# Side-chain replacements in a minibinder against peptide deformylase

The binder covered a broad, largely acidic surface of peptide deformylase, where loops rich in aspartate and glutamate lay beside aromatic side chains and a helix near the C-terminus. All structures and binding outcomes described here were computed, and none was measured.

Target sequence: MRYPILIHPNDKLKRTAQPIDVITDETVALLDDLYETMVAMDGIGIAAPQVGKNLRLAIVEVDEGDKFELINPEIIEAKGESLDVEGCLSIPHVYGTVKRADEVTVRYFDREGQEMEVTAFDYLARAFQHEIDHLNGVLFVEKMIEQIPEEELEKYMEEHMND

Starting binder, 83 residues: QDSKQALIAYYHFKKILQRIERGEEELFDRLDPRRLYRRYKRIIRMAERFRDEEMLRRARRALEEFKREHPEYAEDFEEVERE

Computed backbone of the complex, before any changes:
């Protein structure tokens, strides 16, 4: 099922999401619906608060088929720093540069309750940090350094191909 | 008409292709063969979606070279294709 995306400003985007204590069939169904919603919206990540569910669940898929289903994710280590452009499904027509760690190690549970630990780099690391911020009620515009007008986005990205 | 989310992803993958072509070893050190194969697939799909013929040609070449250099991963590649 595809969910409608909540649009900023909305109080539900600013809440601290509640941990999942028990993984149920409803938890698994929500993970599937989040993924369907993300794909339909051309996203590489989505967090449960964006569909009005105050739960610590998120999906990230940067490489095709390499889906991370993040239950109760926590960043346990972060290294380095890089600046790049972000957007958000909940904040249409707003794009800007954000500094993120280059490398993050994330501890989380998968849909079967197995504890997982992954070290992510670059675009994947950026996506993890963006989605985990949603779970803490933090939106990327709070961290944005330079806003890029929508009509200049493609030119900006072309000019910064070689950073 | 493509969304701006897709446009942002397209440029990220275009940059990743450049890094692959430059031989940046960190990319290969951090991903297993199936994840690397999926990366090439995403780069190809972005090139197709944005009708970037040069990117498409380069991405296909890079994938063919990767497969040629790693025949031991042929089963992993087939598994990804069946997904």
């Amino acid at each position: 099922m595809r969910y409608p995306i909540l649009i900023h400003p909305n109080d539900k985007l600013k809440r601290t999401a509640q941990p999942i204590d028990v993984i149920t069939d409803e938890t698994v169904a929500l993970l599937d619906d989040l993924y369907e919603t993300m794909v339909a919206m051309d996203g590489i990540g989505i967090a449960a608060p964006q569909v009005g569910k105050n739960l610590r669940l998120a999906i990230v898929e940067v490489d095709e088929g390499d889906k991370f289903e993040l239950i109760n994710p926590e960043i346990i280590e972060a290294k380095g720093e890089s600046l790049d452009v972000e957007g958000c499904l909940s904040i249409p027509h707003v794009y800007g540069t954000v500094k993120r760690a280059d490398e993050v190690t994330v501890r989380y549970f998968d849909r079967e309750g197995q504890e997982m630990e992954v070290t992510a780099f670059d675009y994947l690391a950026r996506a993890f940090q963006h989605e985990i911020d949603h779970l803490n009620g933090v939106l990327f515009v709070e961290k944005m350094i330079e806003q890029i007008p929508e009509e200049e986005l493609e030119k900006y990205m072309e000019e910064h191909m070689n950073d | 008409q493509d969304s701006k989310q897709a446009l942002i992803a397209y440029y990220h993958f275009k940059k990743i292709l450049q890094r692959i072509e430059r031989g940046e070893e960190e990319l290969f050190d951090r991903l297993d063969p199936r994840r690397l194969y999926r990366r090439y697939k995403r780069i190809i799909r972005m090139a197709e979606r944005f009708r970037d013929e040069e990117m498409l040609r380069r991405a296909r070449r890079a994938l063919e070279e990767f497969k040629r250099e790693h025949p031991e991963y042929a089963e992993d590649f087939e598994e990804v294709e069946r997904e």

The binder's first helix lay against target Tyr95, Tyr123 and the stretch from Glu150 to Met161. Its second helix presented arginines to the acidic target segment from Glu61 to Asp66. Each mutant was made from, and compared with, the best design so far, called the parent.

## Mutant 1

In terms of predicted binding, serine in place of His12, isoleucine in place of Lys14 and asparagine in place of Arg49 were a step backward. Ser12 traded packing against target Asp84 for a hydrogen bond, and Ile14 still touched target Met161. Asn49 lost the salt bridge to target Asp42, a plausible cost that was not isolated.

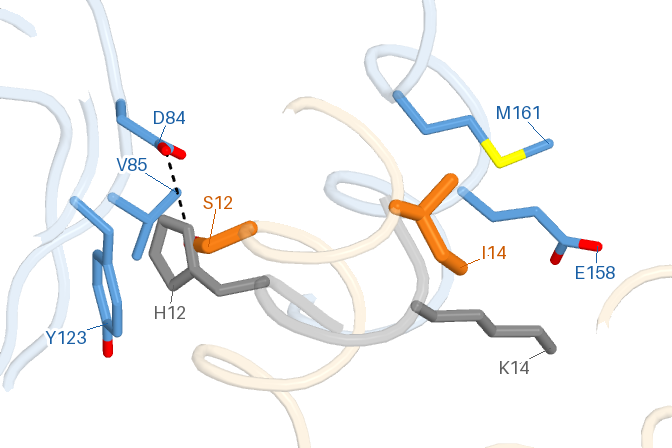
Ser12 and Ile14 near target Asp84, Tyr123 and Met161, with old side chains gray, new ones orange and target residues blue. In every panel, a dashed line is a polar contact in that particular model; the text goes by what most predictions agree on, which may be fewer bonds.

## Mutant 2

The binder with leucine in place of Phe13 was predicted to underperform the parent. The ring had rested against target Val62 and Tyr123, whereas leucine only grazed target Asp63. A flat ring probably fitted here better than a branched side chain.

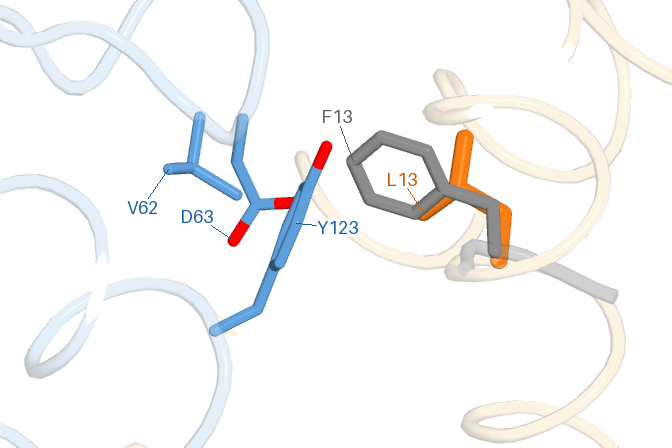
Leucine in place of Phe13, with target Val62, Asp63 and Tyr123.

## Mutant 3

Carrying glutamine in place of His12, tyrosine in place of Arg38 and lysine in place of Arg45, the binder was essentially unchanged in predicted binding. Gln12 hydrogen-bonded to target Asp84, and Lys45 preserved the salt bridge to target Glu64. Tyr38 covered less of the acidic loop and lost a hydrogen bond to its backbone. The parent was retained.

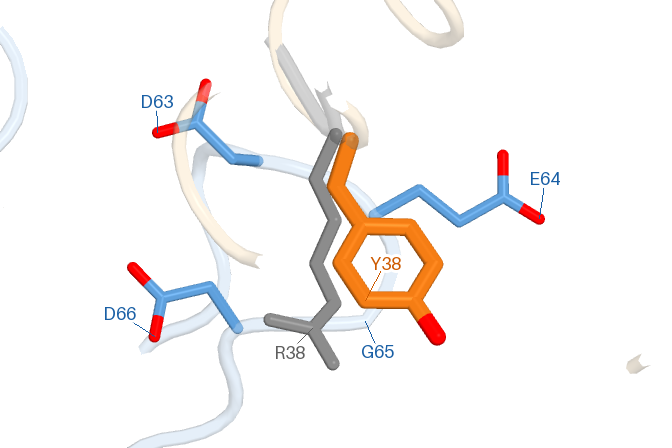
Tyrosine in place of Arg38, beside target Asp63 to Asp66.

## Mutant 4

Lysine in place of Tyr11 was worth a look because it greatly impaired predicted binding. Tyrosine had lain across target Glu154, Met157, Glu158 and Met161, hydrogen-bonding to Glu158. Lysine kept the methionine contacts but left both glutamates, and its new salt bridge to target Asp84 apparently could not make up the loss.

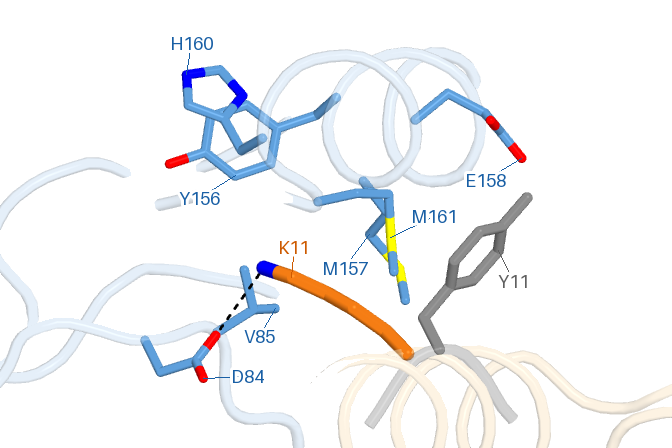
Lysine in place of Tyr11, with target Asp84, Met157, Glu158 and Met161.

## Mutant 5

With arginine in place of Tyr11, tyrosine in place of Arg35 and glycine in place of Arg39, predicted recognition of the target was far poorer. The binder could not be placed reliably, so its new contacts were unknown. The replacements removed the Tyr11 ring and the charges that had paired with target Asp66 and Asp63, and glycine may also have loosened the second helix.

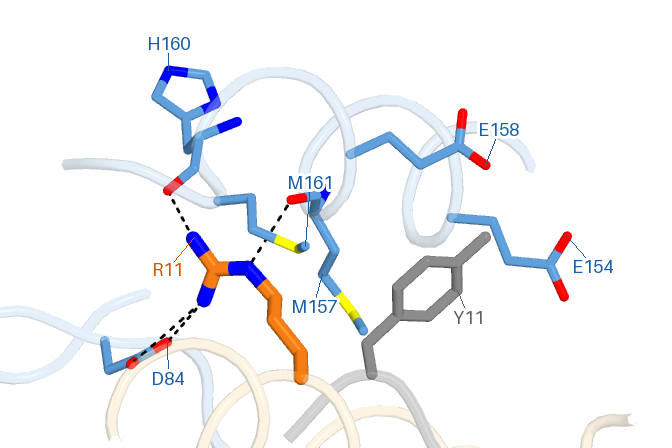
Arginine in place of Tyr11, with target Glu154, Met157, Glu158 and Met161.

## Mutant 6

With lysine in place of Arg45, the interface was expected to become neither stronger nor weaker. Both side chains lay against target Glu64 and formed a salt bridge with it, suggesting that either positive group would serve. The parent stayed the same.

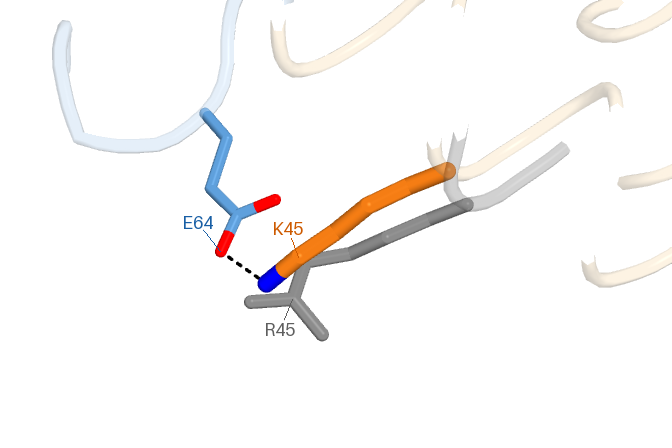
Lysine in place of Arg45, beside target Glu64.

## Mutant 7

For computed binding, valine in place of Lys4, histidine in place of Arg35 and tyrosine in place of Arg38 were a large step backward. Val4 no longer reached target Leu153, His35 exchanged a salt bridge to target Asp66 for a hydrogen bond, and Tyr38 again covered less of the loop. Removing so much positive charge opposite an acidic surface probably hurt.

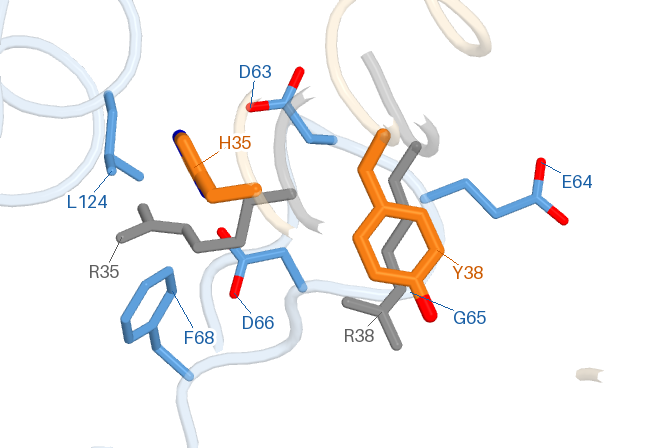
The replacements His35 and Tyr38, with target Asp63 to Asp66 and Phe68.

## Mutant 8

The binder with isoleucine in place of Ala6, arginine in place of Lys14 and methionine in place of Arg39 roughly matched the parent in predicted binding. Ile6 and Met39 only brushed target Asp42 and Asp63, respectively. A new salt bridge from Arg14 to target Glu158 may have offset the one lost at Asp63. None of these was carried forward.

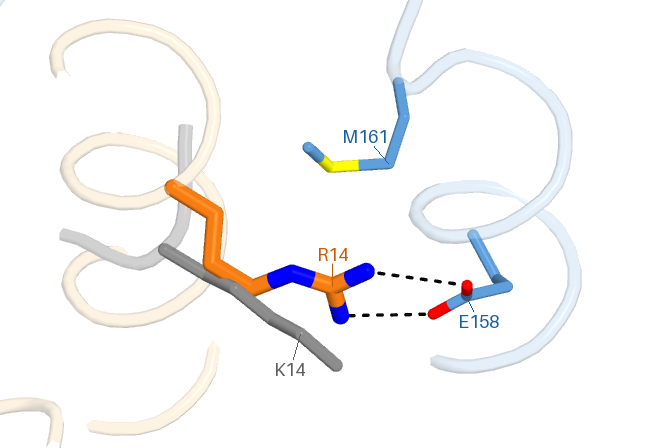
Arginine in place of Lys14, with target Glu158 and Met161.

## Mutant 9

Carrying phenylalanine in place of Lys4, tyrosine in place of Lys14 and valine in place of Lys15, the binder was severely impaired in modelled binding. Phe4 left target Glu150 and Leu153 for Pro92 and His93, Tyr14 found no lasting contact, and Val15 lost the salt bridge to target Asp84. Any of these could have contributed.

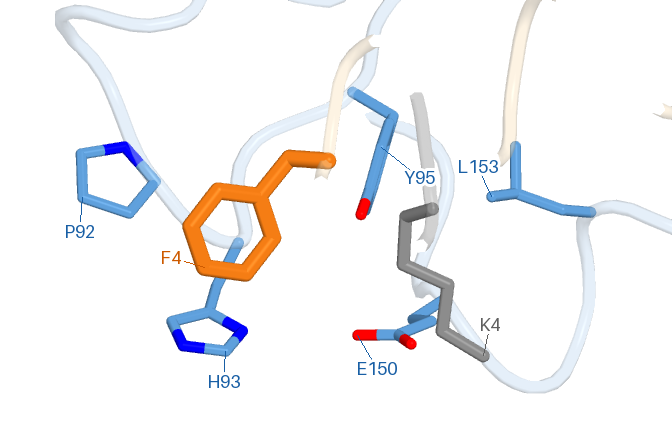
Phenylalanine in place of Lys4, with target Pro92, His93, Tyr95, Glu150 and Leu153.

## Mutant 10

Valine in place of Gln18, histidine in place of Arg38 and valine in place of Arg42 deserved a look because together they hardly moved predicted binding. Position 18 stayed peripheral, and His38 kept the hydrogen bond to the backbone of target Glu64. Val42 sat against target Asp63 and Glu64 without arginine's salt bridge to Glu61, suggesting that bridge was dispensable. The parent was kept.

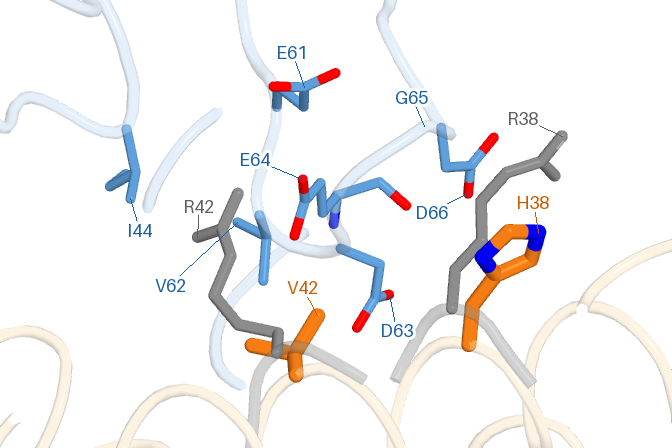
The replacements His38 and Val42, with target Glu61 to Asp66.

## Mutant 11

With histidine in place of Phe13, arginine in place of Leu27 and lysine in place of Arg45, predicted recognition of the target improved. His13 kept a ring against target Tyr123 and added a hydrogen bond to target Asp63. In the binder's loop, where leucine had made no lasting contact, Arg27 lay against target Phe121 and formed a salt bridge with Asp122.

Lys45 alone had been neutral, so the gain probably came from His13, Arg27 or both. This mutant became the parent.

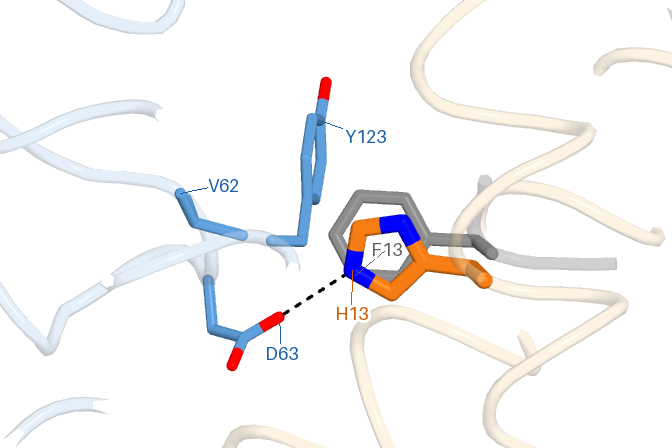
Histidine in place of Phe13, with target Val62, Asp63 and Tyr123.

## Mutant 12

With glutamate in place of Lys4, the interface was expected to become weaker. Glutamate still touched target Tyr95, Glu150 and Leu153, but brought a negative charge close to Glu150. With those packing partners preserved, repulsion was the likely cause.

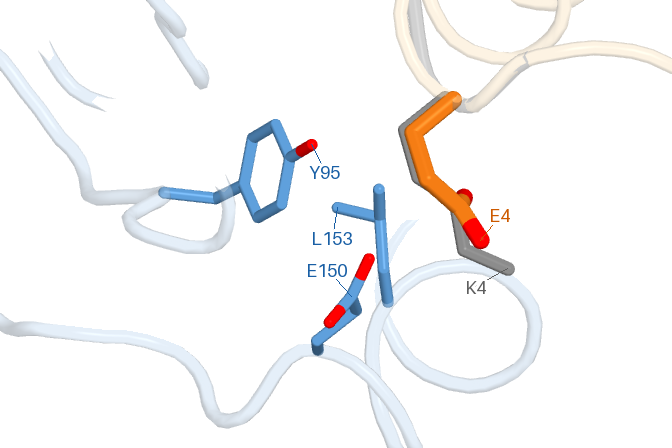
Glutamate in place of Lys4, with target Tyr95, Glu150 and Leu153.

## Mutant 13

In terms of predicted binding, methionine in place of Ile8, serine in place of His12 and isoleucine in place of Arg39 were a major setback. Met8 reached more target residues but left Leu153, while Ser12 lost target Asp84 and Ile39 lost the salt bridge to target Asp63. Methionine's wider reach apparently did not compensate.

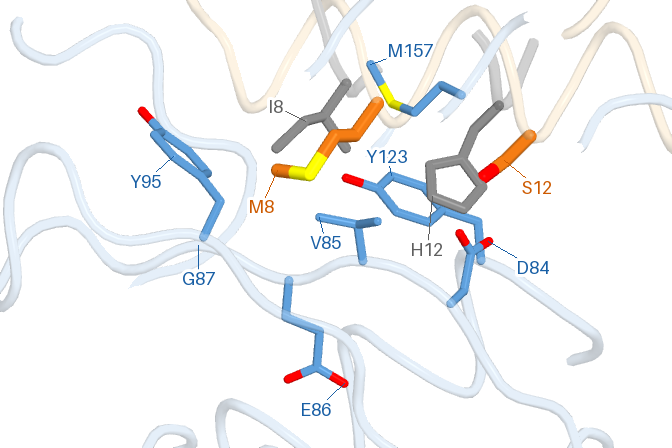
The replacements Met8 and Ser12, with target Asp84, Val85, Tyr95 and Tyr123.

## Mutant 14

The binder with methionine in place of Lys4, lysine in place of Tyr11 and histidine in place of Lys45 was predicted to fall far short of the parent. Lys11 again paired with target Asp84, Met4 left target Tyr95 and Glu150, and His45 lost target Glu64. The whole binder sat differently, so these shifts were not necessarily local effects.

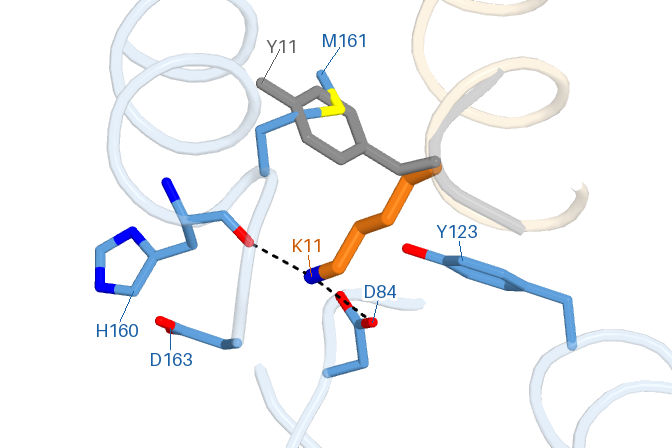
Lysine in place of Tyr11 near target Asp84, Tyr123 and Met161, with the old binder laid onto the new pose.

## Mutant 15

Carrying methionine in place of Lys4, phenylalanine in place of Tyr11 and glutamine in place of Phe28, the binder was impaired in predicted binding. Met4 and Phe11 kept their packing partners, and Gln28 gained a hydrogen bond to the backbone of target Phe121. The likely costs were lysine's charge and tyrosine's hydrogen bond to target Glu158, though neither was isolated.

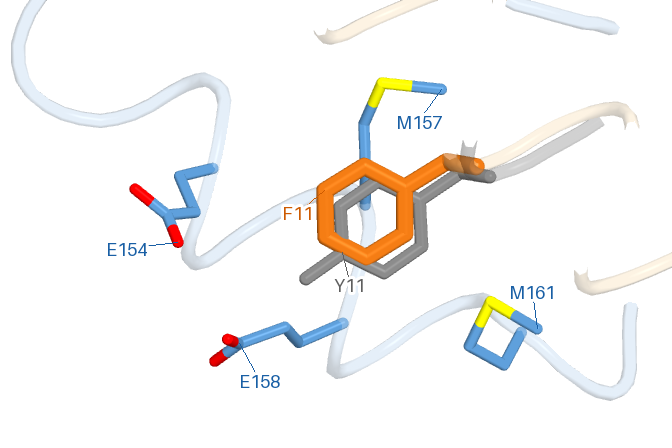
Phenylalanine in place of Tyr11, with target Glu154, Met157, Glu158 and Met161.

## Mutant 16

Glutamine in place of Arg39 merited a look because it weakened predicted binding. Glutamine still touched target Asp63 but could not form the salt bridge. The charge therefore seemed useful, and its loss in mutant 8 may have been masked by the accompanying replacements.

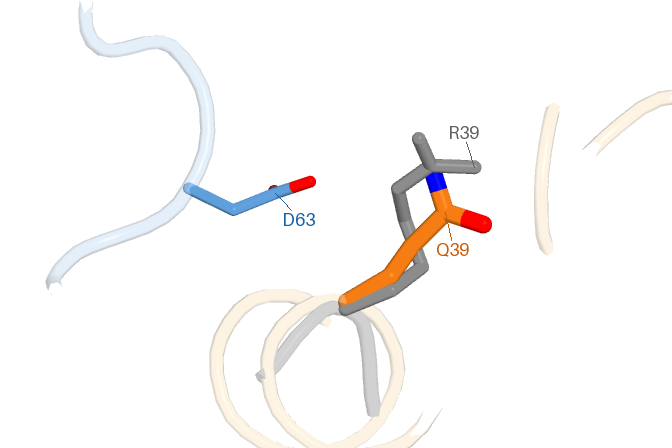
Glutamine in place of Arg39, beside target Asp63.

## Mutant 17

With threonine in place of Arg42, predicted recognition of the target improved over the parent. Thr42 stayed against target Asp63 and hydrogen-bonded to the target backbone at Glu64, whereas arginine had done so at Val62. Binder His13 took up the Val62 backbone, and binder Arg35 and Lys45 gained packing against target Phe68 and Glu64, respectively. The shorter side chain may have let its neighbours settle against the target. This replacement was kept.

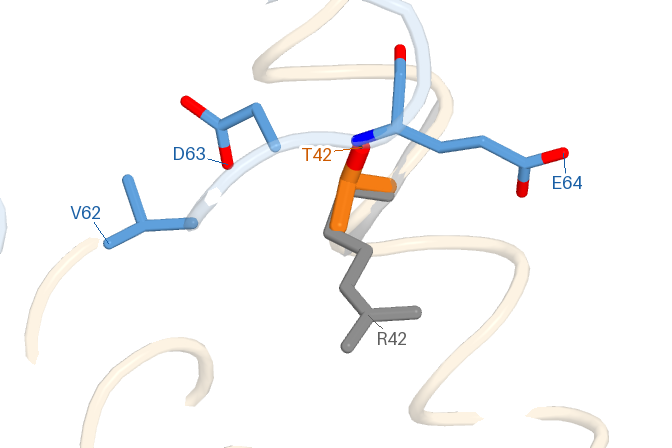
Threonine in place of Arg42, with target Val62, Asp63 and Glu64.

## The final design and what the target wanted

Mutant 17 was the best design overall, with a confidently modelled interface and far better predicted binding than the start. It carried histidine in place of Phe13, arginine in place of Leu27, threonine in place of Arg42 and lysine in place of Arg45.

Final binder: QDSKQALIAYYHHKKILQRIERGEEERFDRLDPRRLYRRYKTIIKMAERFRDEEMLRRARRALEEFKREHPEYAEDFEEVERE

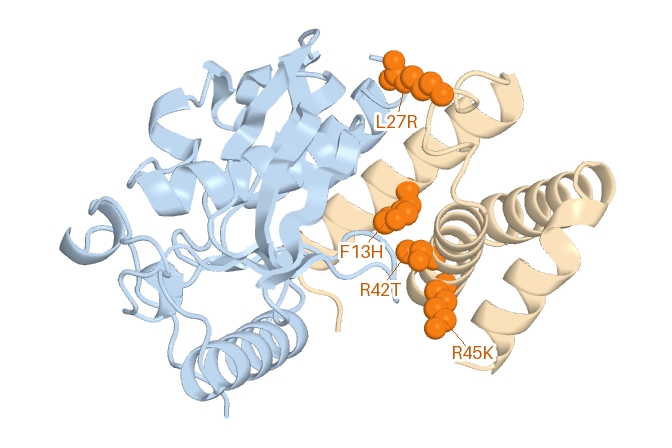
The final complex, with the target pale blue, the binder pale orange and side chains that differ from the start as orange spheres.

On the binder's first helix, the predictions favored rings that could also hydrogen-bond: tyrosine at 11 against the target's terminal helix, and probably histidine at 13 between target Tyr123 and Asp63. Ile8 and His12 supplied further packing, although neither was tested alone.

They also favored positive charge opposite target acids, most clearly lysine at 4 near Glu150 and arginine at 39 near Asp63. Support for binder Lys15, Arg27, Arg35 and Arg49 came only from combined replacements. Position 45 accepted lysine or arginine, while position 42 did better with a small, polar threonine that reached the target backbone.

The predictions argued against an acid at binder position 4, giving up the ring at 11 or 13, and, in most combinations, stripping several positive charges at once.